A phenylalanine on one helix of the target, a bacterial DsrE family protein, offers its ring to the CDR3 loop of a nanobody. Around it lie more aromatic and aliphatic side chains, bordered by acidic residues and a glycine-rich loop. The structures and binding verdicts that follow are predictions drawn from modeled interfaces, and none has been measured.

Target sequence: MDETKKYLYLVTHGVESPERSASPFFLATTAALMDHESTMVFTATASGLLKKGVAETIRMKTGGDGATLDFFINQAREAGVRFYVCAPSLDLVGCTVEDLIEIDGVVGGTALNEMAGEADVVISF

Starting nanobody: QVQLVESGGGLVQAGGSLRLSCAASGYTDSLKSMGWFRQAPGKEREGVAAMVLISDRTLYADSVKGRFTISRDKGKNTVYLQMDSLKPEDTATYYCAASRNLVLFYGIDQWGQGTQVTVSS

Predicted starting complex, target first:
Amino acid sequence: MDETKKYLYLVTHGVESPERSASPFFLATTAALMDHESTMVFTATASGLLKKGVAETIRMKTGGDGATLDFFINQAREAGVRFYVCAPSLDLVGCTVEDLIEIDGVVGGTALNEMAGEADVVISF
Amino acid sequence: QVQLVESGGGLVQAGGSLRLSCAASGYTDSLKSMGWFRQAPGKEREGVAAMVLISDRTLYADSVKGRFTISRDKGKNTVYLQMDSLKPEDTATYYCAASRNLVLFYGIDQWGQGTQVTVSS
Repeated sequence: MDETKKYLYLVTHGVESPERSASPFFLATTAALMDHESTMVFTATASGLLKKGVAETIRMKTGGDGATLDFFINQAREAGVRFYVCAPSLDLVGCTVEDLIEIDGVVGGTALNEMAGEADVVISF
Repeated sequence: QVQLVESGGGLVQAGGSLRLSCAASGYTDSLKSMGWFRQAPGKEREGVAAMVLISDRTLYADSVKGRFTISRDKGKNTVYLQMDSLKPEDTATYYCAASRNLVLFYGIDQWGQGTQVTVSS
């Protein structure tokens, strides 16, 4: 491949829609395994998926036989996917960064718009 | 159809090593990833290690990093799991899996029959 592309994945659904939680990690991991820059930004209620202890309780029926969401998150991280959380998402779900697993940073609306403007591909879930 | 045949399981003492193999045969041209899951009695099946077949890129569960190594024969659809520094917690039935997806753990197309690994203390 001639060029590394920047993929940005916006995640908008949290623990209230557990059946939607695996696909963004699948596609973001796929982009990283294709040797692209892959970034996930957790907006709205989605930061709740990253609370310590939560992903282990979410079992994926469509993503694998018996796998829990934490396995998908760990595979994304090992593949090099970067994780950012929108500051308003933390307020919405009522948690702080210290309540979350390790992430790459917190962004506001300006930073998110800049990331999207620099991305080659933006996919919203 | 794809068929997966595992071998190499057995009984080993803690601290020991085992090497599992999985040979894929049949219509294998569409496979993009292969790897290993395990299931201990009374527990849910969990992913262990995966390999992207076109690039040999590897992914591991946190619980086995640094102790297990997935590898394969170049040009063949046979993958291996080298398991070193084994612990009693690694006791499980180990299943080979294959997928048309780059990410093995999303949409498994074929499972093997399983091979038992027992690690005594």

Residues are numbered sequentially along each chain, without an antibody numbering scheme. The phenylalanine is the target's F26, which meets the binder's N101, V103 and Y106. CDR2 covers the target's L33 and A79 and reaches D35, while the framework forms salt bridges with the target's R59 and E78. Every mutation is in the binder, and each mutant is built on and compared with the current lead, initially the starting nanobody.

The first mutant is L59F/L102F/V103T/G107A. In CDR2, L59 rests against the target's L33, E78 and A79. In CDR3, L102 grazes T30, L33 and M34, V103 lies on F26 and T29, and G107 has no lasting partner. The combination is predicted to be deleterious. No reliable binding geometry emerges, so the loss cannot be traced to any one mutation.

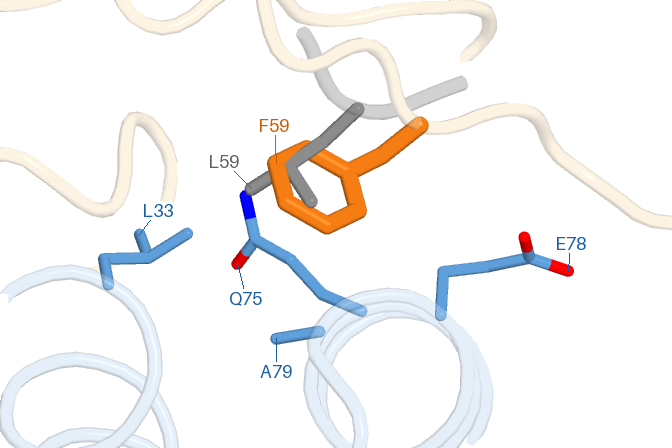
L59F beside the target's L33, Q75, E78 and A79, with the old side chain in gray, the new one in orange and target residues in blue. In every panel, a dashed line is a polar contact in that particular model; the text follows the consensus of the predictions, so the two can differ.

V52I/R57S/T58K/G107S falls mainly on CDR2, where V52 contacts the target's L33 and T58 brushes E78. The binder's R57 forms a salt bridge with D35, hydrogen bonds to the backbone of A32 and A79, and leans on L33 and A79. The prediction is deleterious, and the placement of the mutant is uncertain. Serine cannot supply arginine's charge or reach, a plausible but unisolated cause.

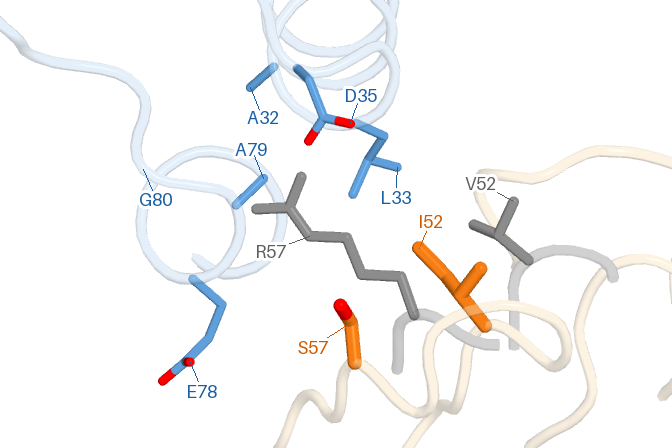
R57S and V52I near the target's A32, L33, D35, E78, A79 and G80.

R57I/L59K/N101W/Y106W replaces the same arginine and its neighbor L59, along with N101, on the target's F26, and Y106, on F26 and F72. This set is predicted to be deleterious. The model finds no dependable arrangement. Removing the salt bridge, adding charge near L33 or crowding F26 with tryptophans could each contribute.

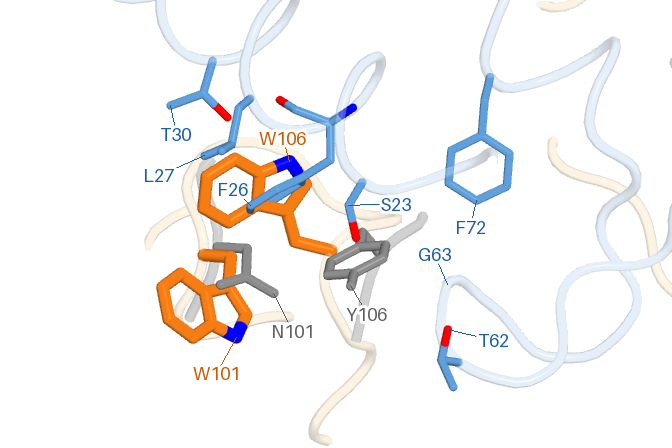
Y106W and N101W laid onto the earlier design's pose, with the target's S23, F26, L27, T30, T62, G63 and F72.

In L59F/V103I/F105Q/G107E, the mutations at 59, 103 and 107 are joined by one at F105, whose ring lies against the target's F71 and Q75. A deleterious effect is predicted, with no trustworthy model of the complex. Glutamine gives up an aromatic contact, which may matter, but the other mutations are not cleared.

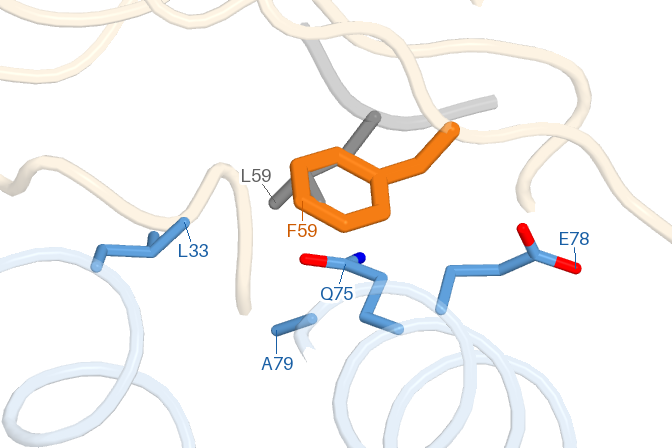
L59F with the target's L33, Q75, E78 and A79.

L59I alone rearranges the branching of the side chain that meets the target's L33, E78 and A79. It is predicted to be neutral. Isoleucine keeps E78 but trades the others for F71, N74 and Q75, while the binder's F105 loses Q75. One set of contacts apparently substitutes for another, and the current lead is unchanged.

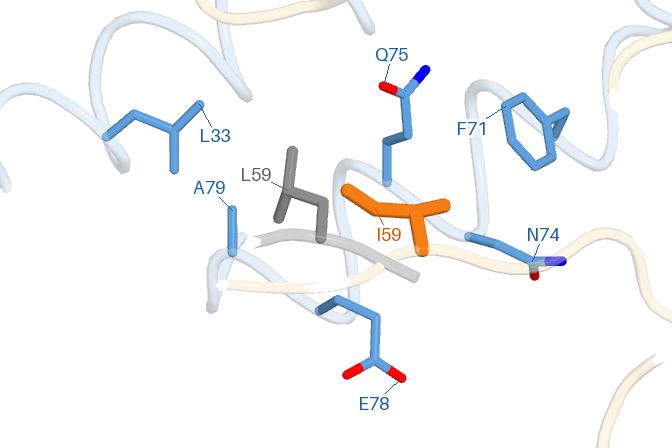
L59I among the target's L33, F71, N74, Q75, E78 and A79.

V103S puts a small hydroxyl side chain where valine touches the target's F26 and T29. The mutation is predicted to be deleterious, and the nanobody can no longer be placed with assurance. In this version of CDR3, valine's nonpolar surface probably helps seat the loop.

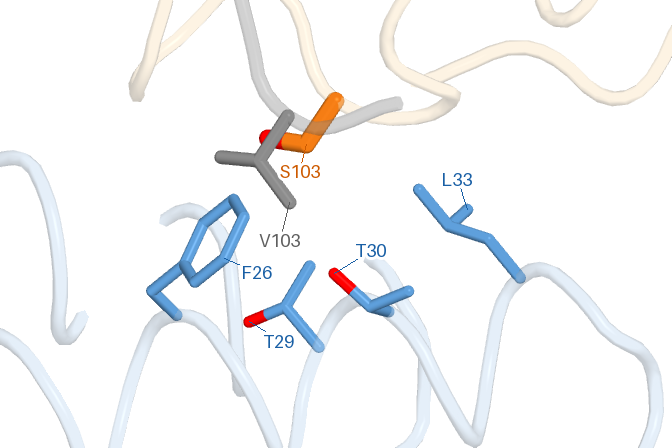
V103S beside the target's F26, T29, T30 and L33.

Y106T shortens the residue that contacts the target's F26 and F72. Here the prediction is deleterious. No credible complex is available to inspect, but threonine is unlikely to span both target rings as tyrosine does.

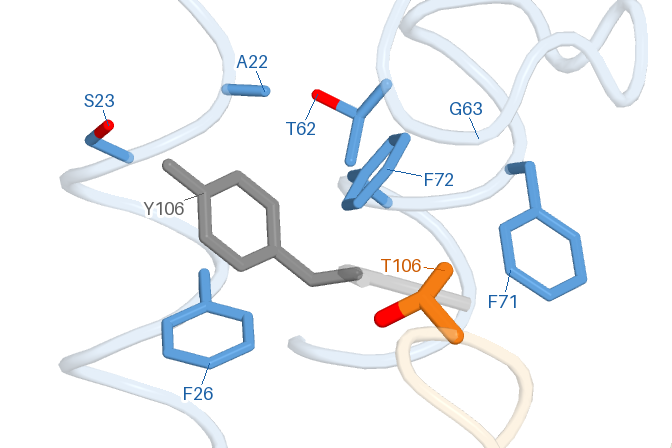
Y106T with the target's A22, S23, F26, T62, G63, F71 and F72.

R57K keeps the positive charge facing the target's D35 but removes the guanidinium group that bonds to the backbone of A32 and A79. The exchange is predicted to be neutral and is not kept. Lysine retains D35 and L33 without those hydrogen bonds. Elsewhere, the binder's Y106 gains A22, L59 loses L33 and F105 loses Q75. The charge thus seems more important than the backbone bonds.

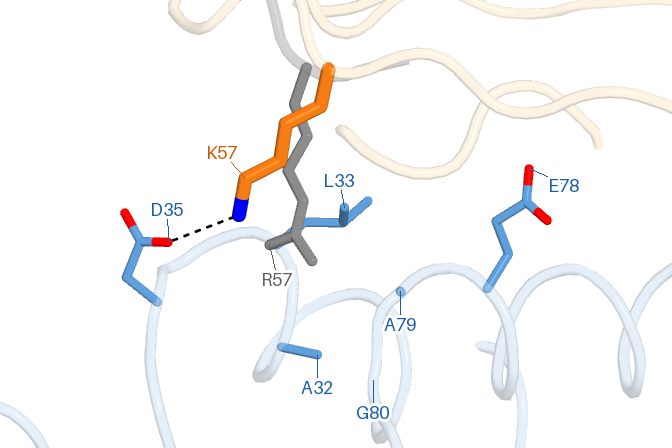
R57K near the target's A32, L33, D35, E78, A79 and G80.

L102M offers a longer, more flexible chain where leucine only skims the target's T30, L33 and M34. Its predicted effect is neutral. Methionine settles against L33 and M34, and the binder's Y106 picks up A22, but these contacts evidently add too little to displace the current lead.

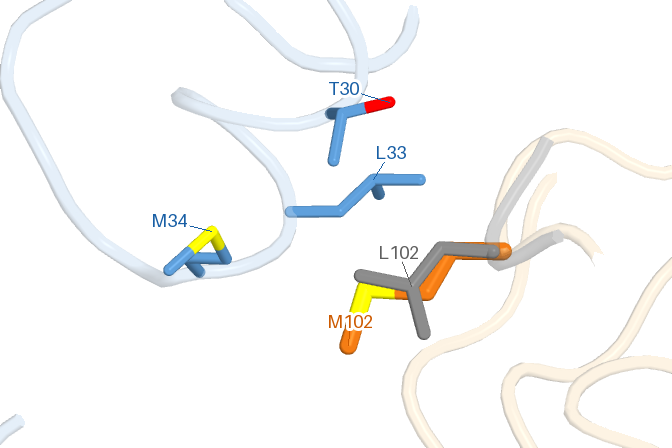
L102M beside the target's T30, L33 and M34.

V103S/F105M/Y106F/G107Q alters the CDR3 residues lying on the target's F26, T29, F71, F72 and Q75, together with the unengaged glycine. The mutant is predicted to be deleterious and has no well-defined binding mode. Since V103S alone has that effect in this background, little can be learned about the other mutations.

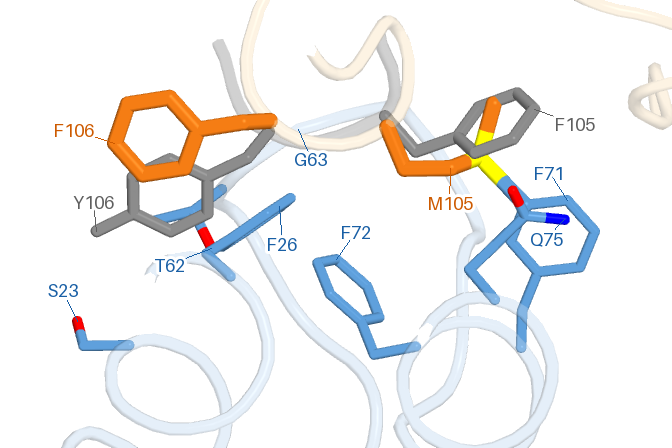
F105M and Y106F with the target's S23, F26, T62, G63, F71, F72 and Q75.

G107Y adds a large ring at a position without a persistent target contact. The result is predicted to be neutral. Tyrosine finds no regular partner either, suggesting that the position has room but little to bind, and glycine stays.

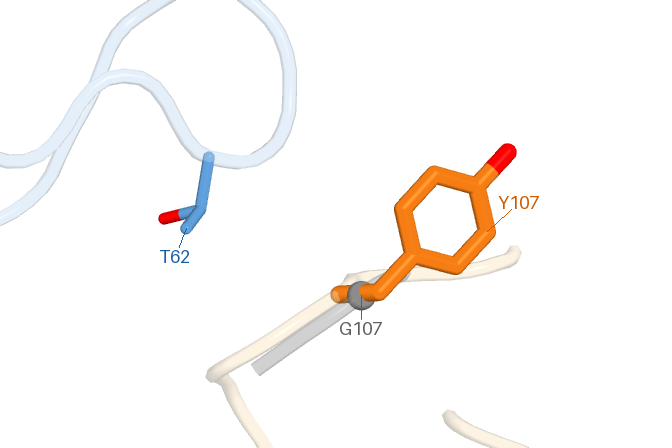
G107Y and the target's T62.

L102Y introduces an aromatic ring where leucine makes glancing contact with the target's T30, L33 and M34. It is predicted to be strongly beneficial and becomes the current lead. Tyrosine lies firmly against all of these residues. The binder's V103 shifts from F26 to L33, and Y106 gains F25 and a hydrogen bond to the backbone of F26. A broad, rigid ring probably covers this largely nonpolar patch better than leucine or methionine, and may reseat the rest of the loop.

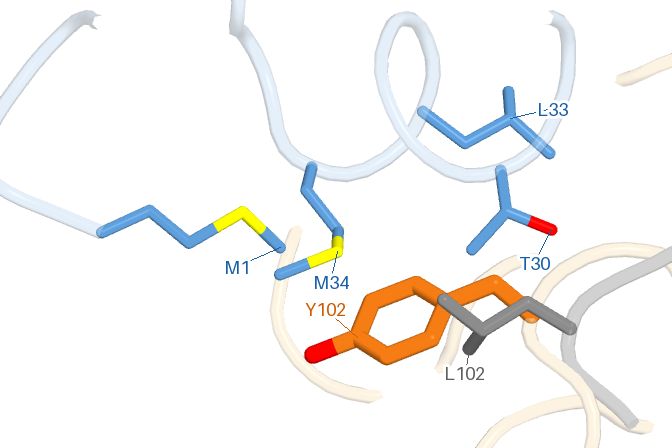
L102Y with the target's M1, T30, L33 and M34.

S55N lengthens a CDR2 residue that lies only just within reach of the target's L33 and D35. The prediction is beneficial, and this mutant takes over as the current lead, carrying Y102 with it. Asparagine hydrogen bonds to D35 and to the backbone of L33. Its amide likely reaches polar groups that serine is too short to engage.

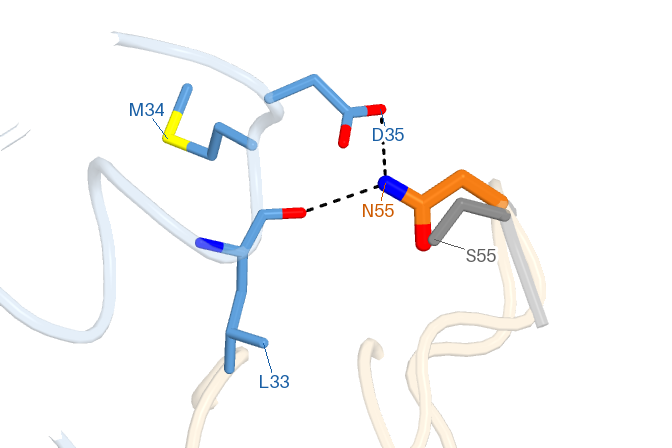
S55N beside the target's L33, M34 and D35.

R57K returns in this background, where arginine still pairs with the target's D35, touches L33 and bonds to the backbone of A32 and A79. The mutation is predicted to be neutral, so arginine remains. Lysine preserves the salt bridge and the L33 contact, again suggesting that the backbone bonds are dispensable.

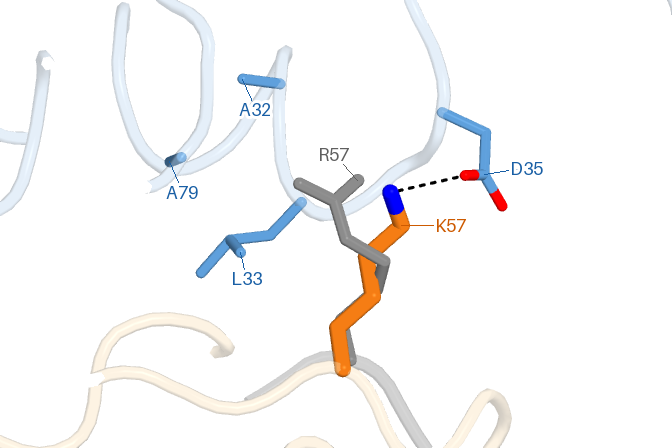
R57K with the target's A32, L33, D35 and A79.

R57K/Y102L/V103N/G107N combines that exchange with mutations in CDR3, where Y102 covers the target's T30, L33 and M34, V103 touches T29 and L33, and G107 brushes G63. Together they are predicted to be neutral and are not adopted. K57 holds D35, L102 makes only faint contact, N103 meets F26 and L33, and N107 has no stable partner. The binder's D62 gains N74, and its I108 gains G63. These additions may offset the lost ring, though the contacts do not clearly explain why giving up tyrosine costs so little.

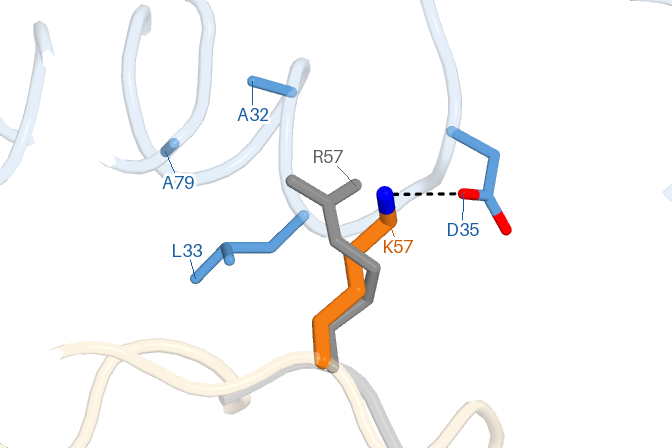
R57K, one mutation of this set, with the target's A32, L33, D35 and A79.

R57K/N101D/V103S/I108V changes the partner of the target's D35, along with N101 on F26, V103 on T29 and L33, and I108, which lacks a consistent contact. This mutant is predicted to be beneficial and becomes the current lead. K57 keeps the salt bridge, D101 stays on F26, S103 touches F26 and hydrogen bonds to T30, and V108 grazes G63. The binder's Y106 gains a bond to the backbone of F25 and its D62 meets N74, while Y102 loses T30.

No mutation can be credited alone, although the neutrality of R57K points toward CDR3. V103S is predicted to be deleterious in the starting design, so its effect appears to depend on context. Perhaps the altered neighbors position its hydroxyl to reach T30.

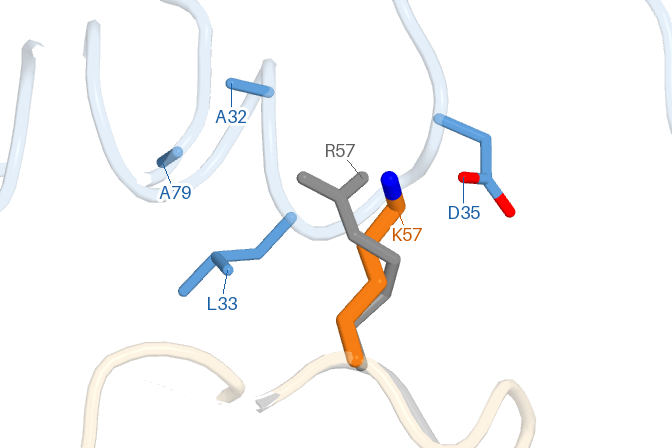
R57K, as part of this combination, near the target's A32, L33, D35 and A79.

G107S adds a hydroxyl side chain where glycine lightly touches the target's G63. A neutral effect is predicted. Serine's contact is just as marginal, which fits a position that contributes little, and glycine is retained.

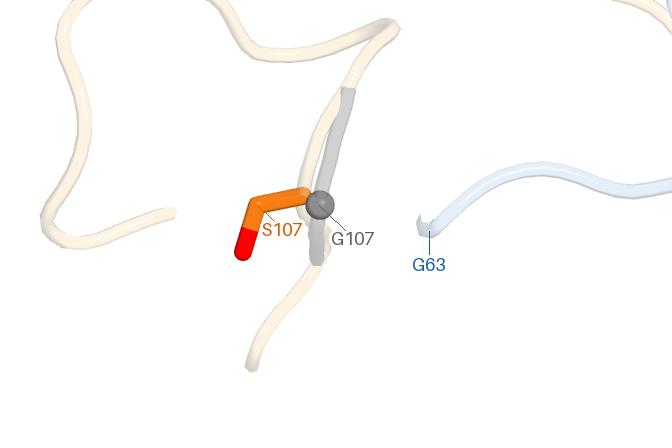
G107S and the target's G63.

The best design is S55N/R57K/N101D/L102Y/V103S/I108V. It is predicted to bind far better than the starting nanobody, with moderate confidence in the modeled interface.

Final nanobody: QVQLVESGGGLVQAGGSLRLSCAASGYTDSLKSMGWFRQAPGKEREGVAAMVLINDKTLYADSVKGRFTISRDKGKNTVYLQMDSLKPEDTATYYCAASRDYSLFYGVDQWGQGTQVTVSS

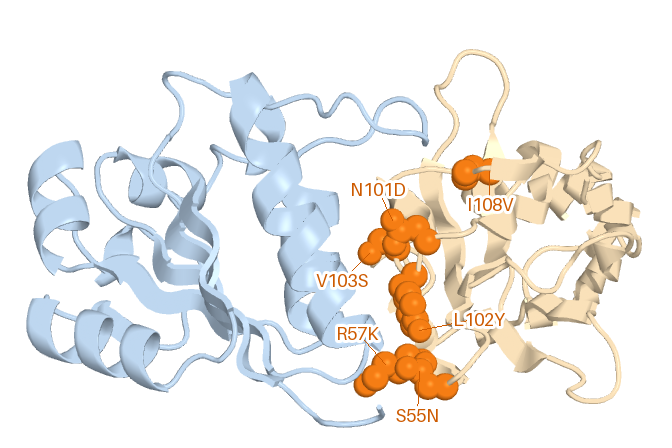
The final complex, with the target in pale blue, the binder in pale orange and side chains that differ from the start as orange spheres.

The predictions favor a binder that lays aromatic rings on this target's helices and pairs polar groups with their edge. Tyrosine at 102, over the target's L33 and M34, gives the largest predicted gain, although one combination does without it. Tyrosine at 106 engages F25, F26, F72 and the loop at T62 and G63, and phenylalanine at 105 covers F71 and Q75. The target's D35 is best served by asparagine at 55 and a positive charge, arginine or lysine, at 57. Position 59 suits leucine or isoleucine, and the framework adds a salt bridge from its E44 to the target's R59.

The predictions argue against shrinking Y106, and against serine at 103 in the otherwise unchanged loop, though it fits alongside D101, Y102 and V108. Removing the charge at 57, replacing F105 and placing phenylalanine at 59 also warrant caution, but are tested only in combinations. Single mutations at 107 offer no predicted benefit.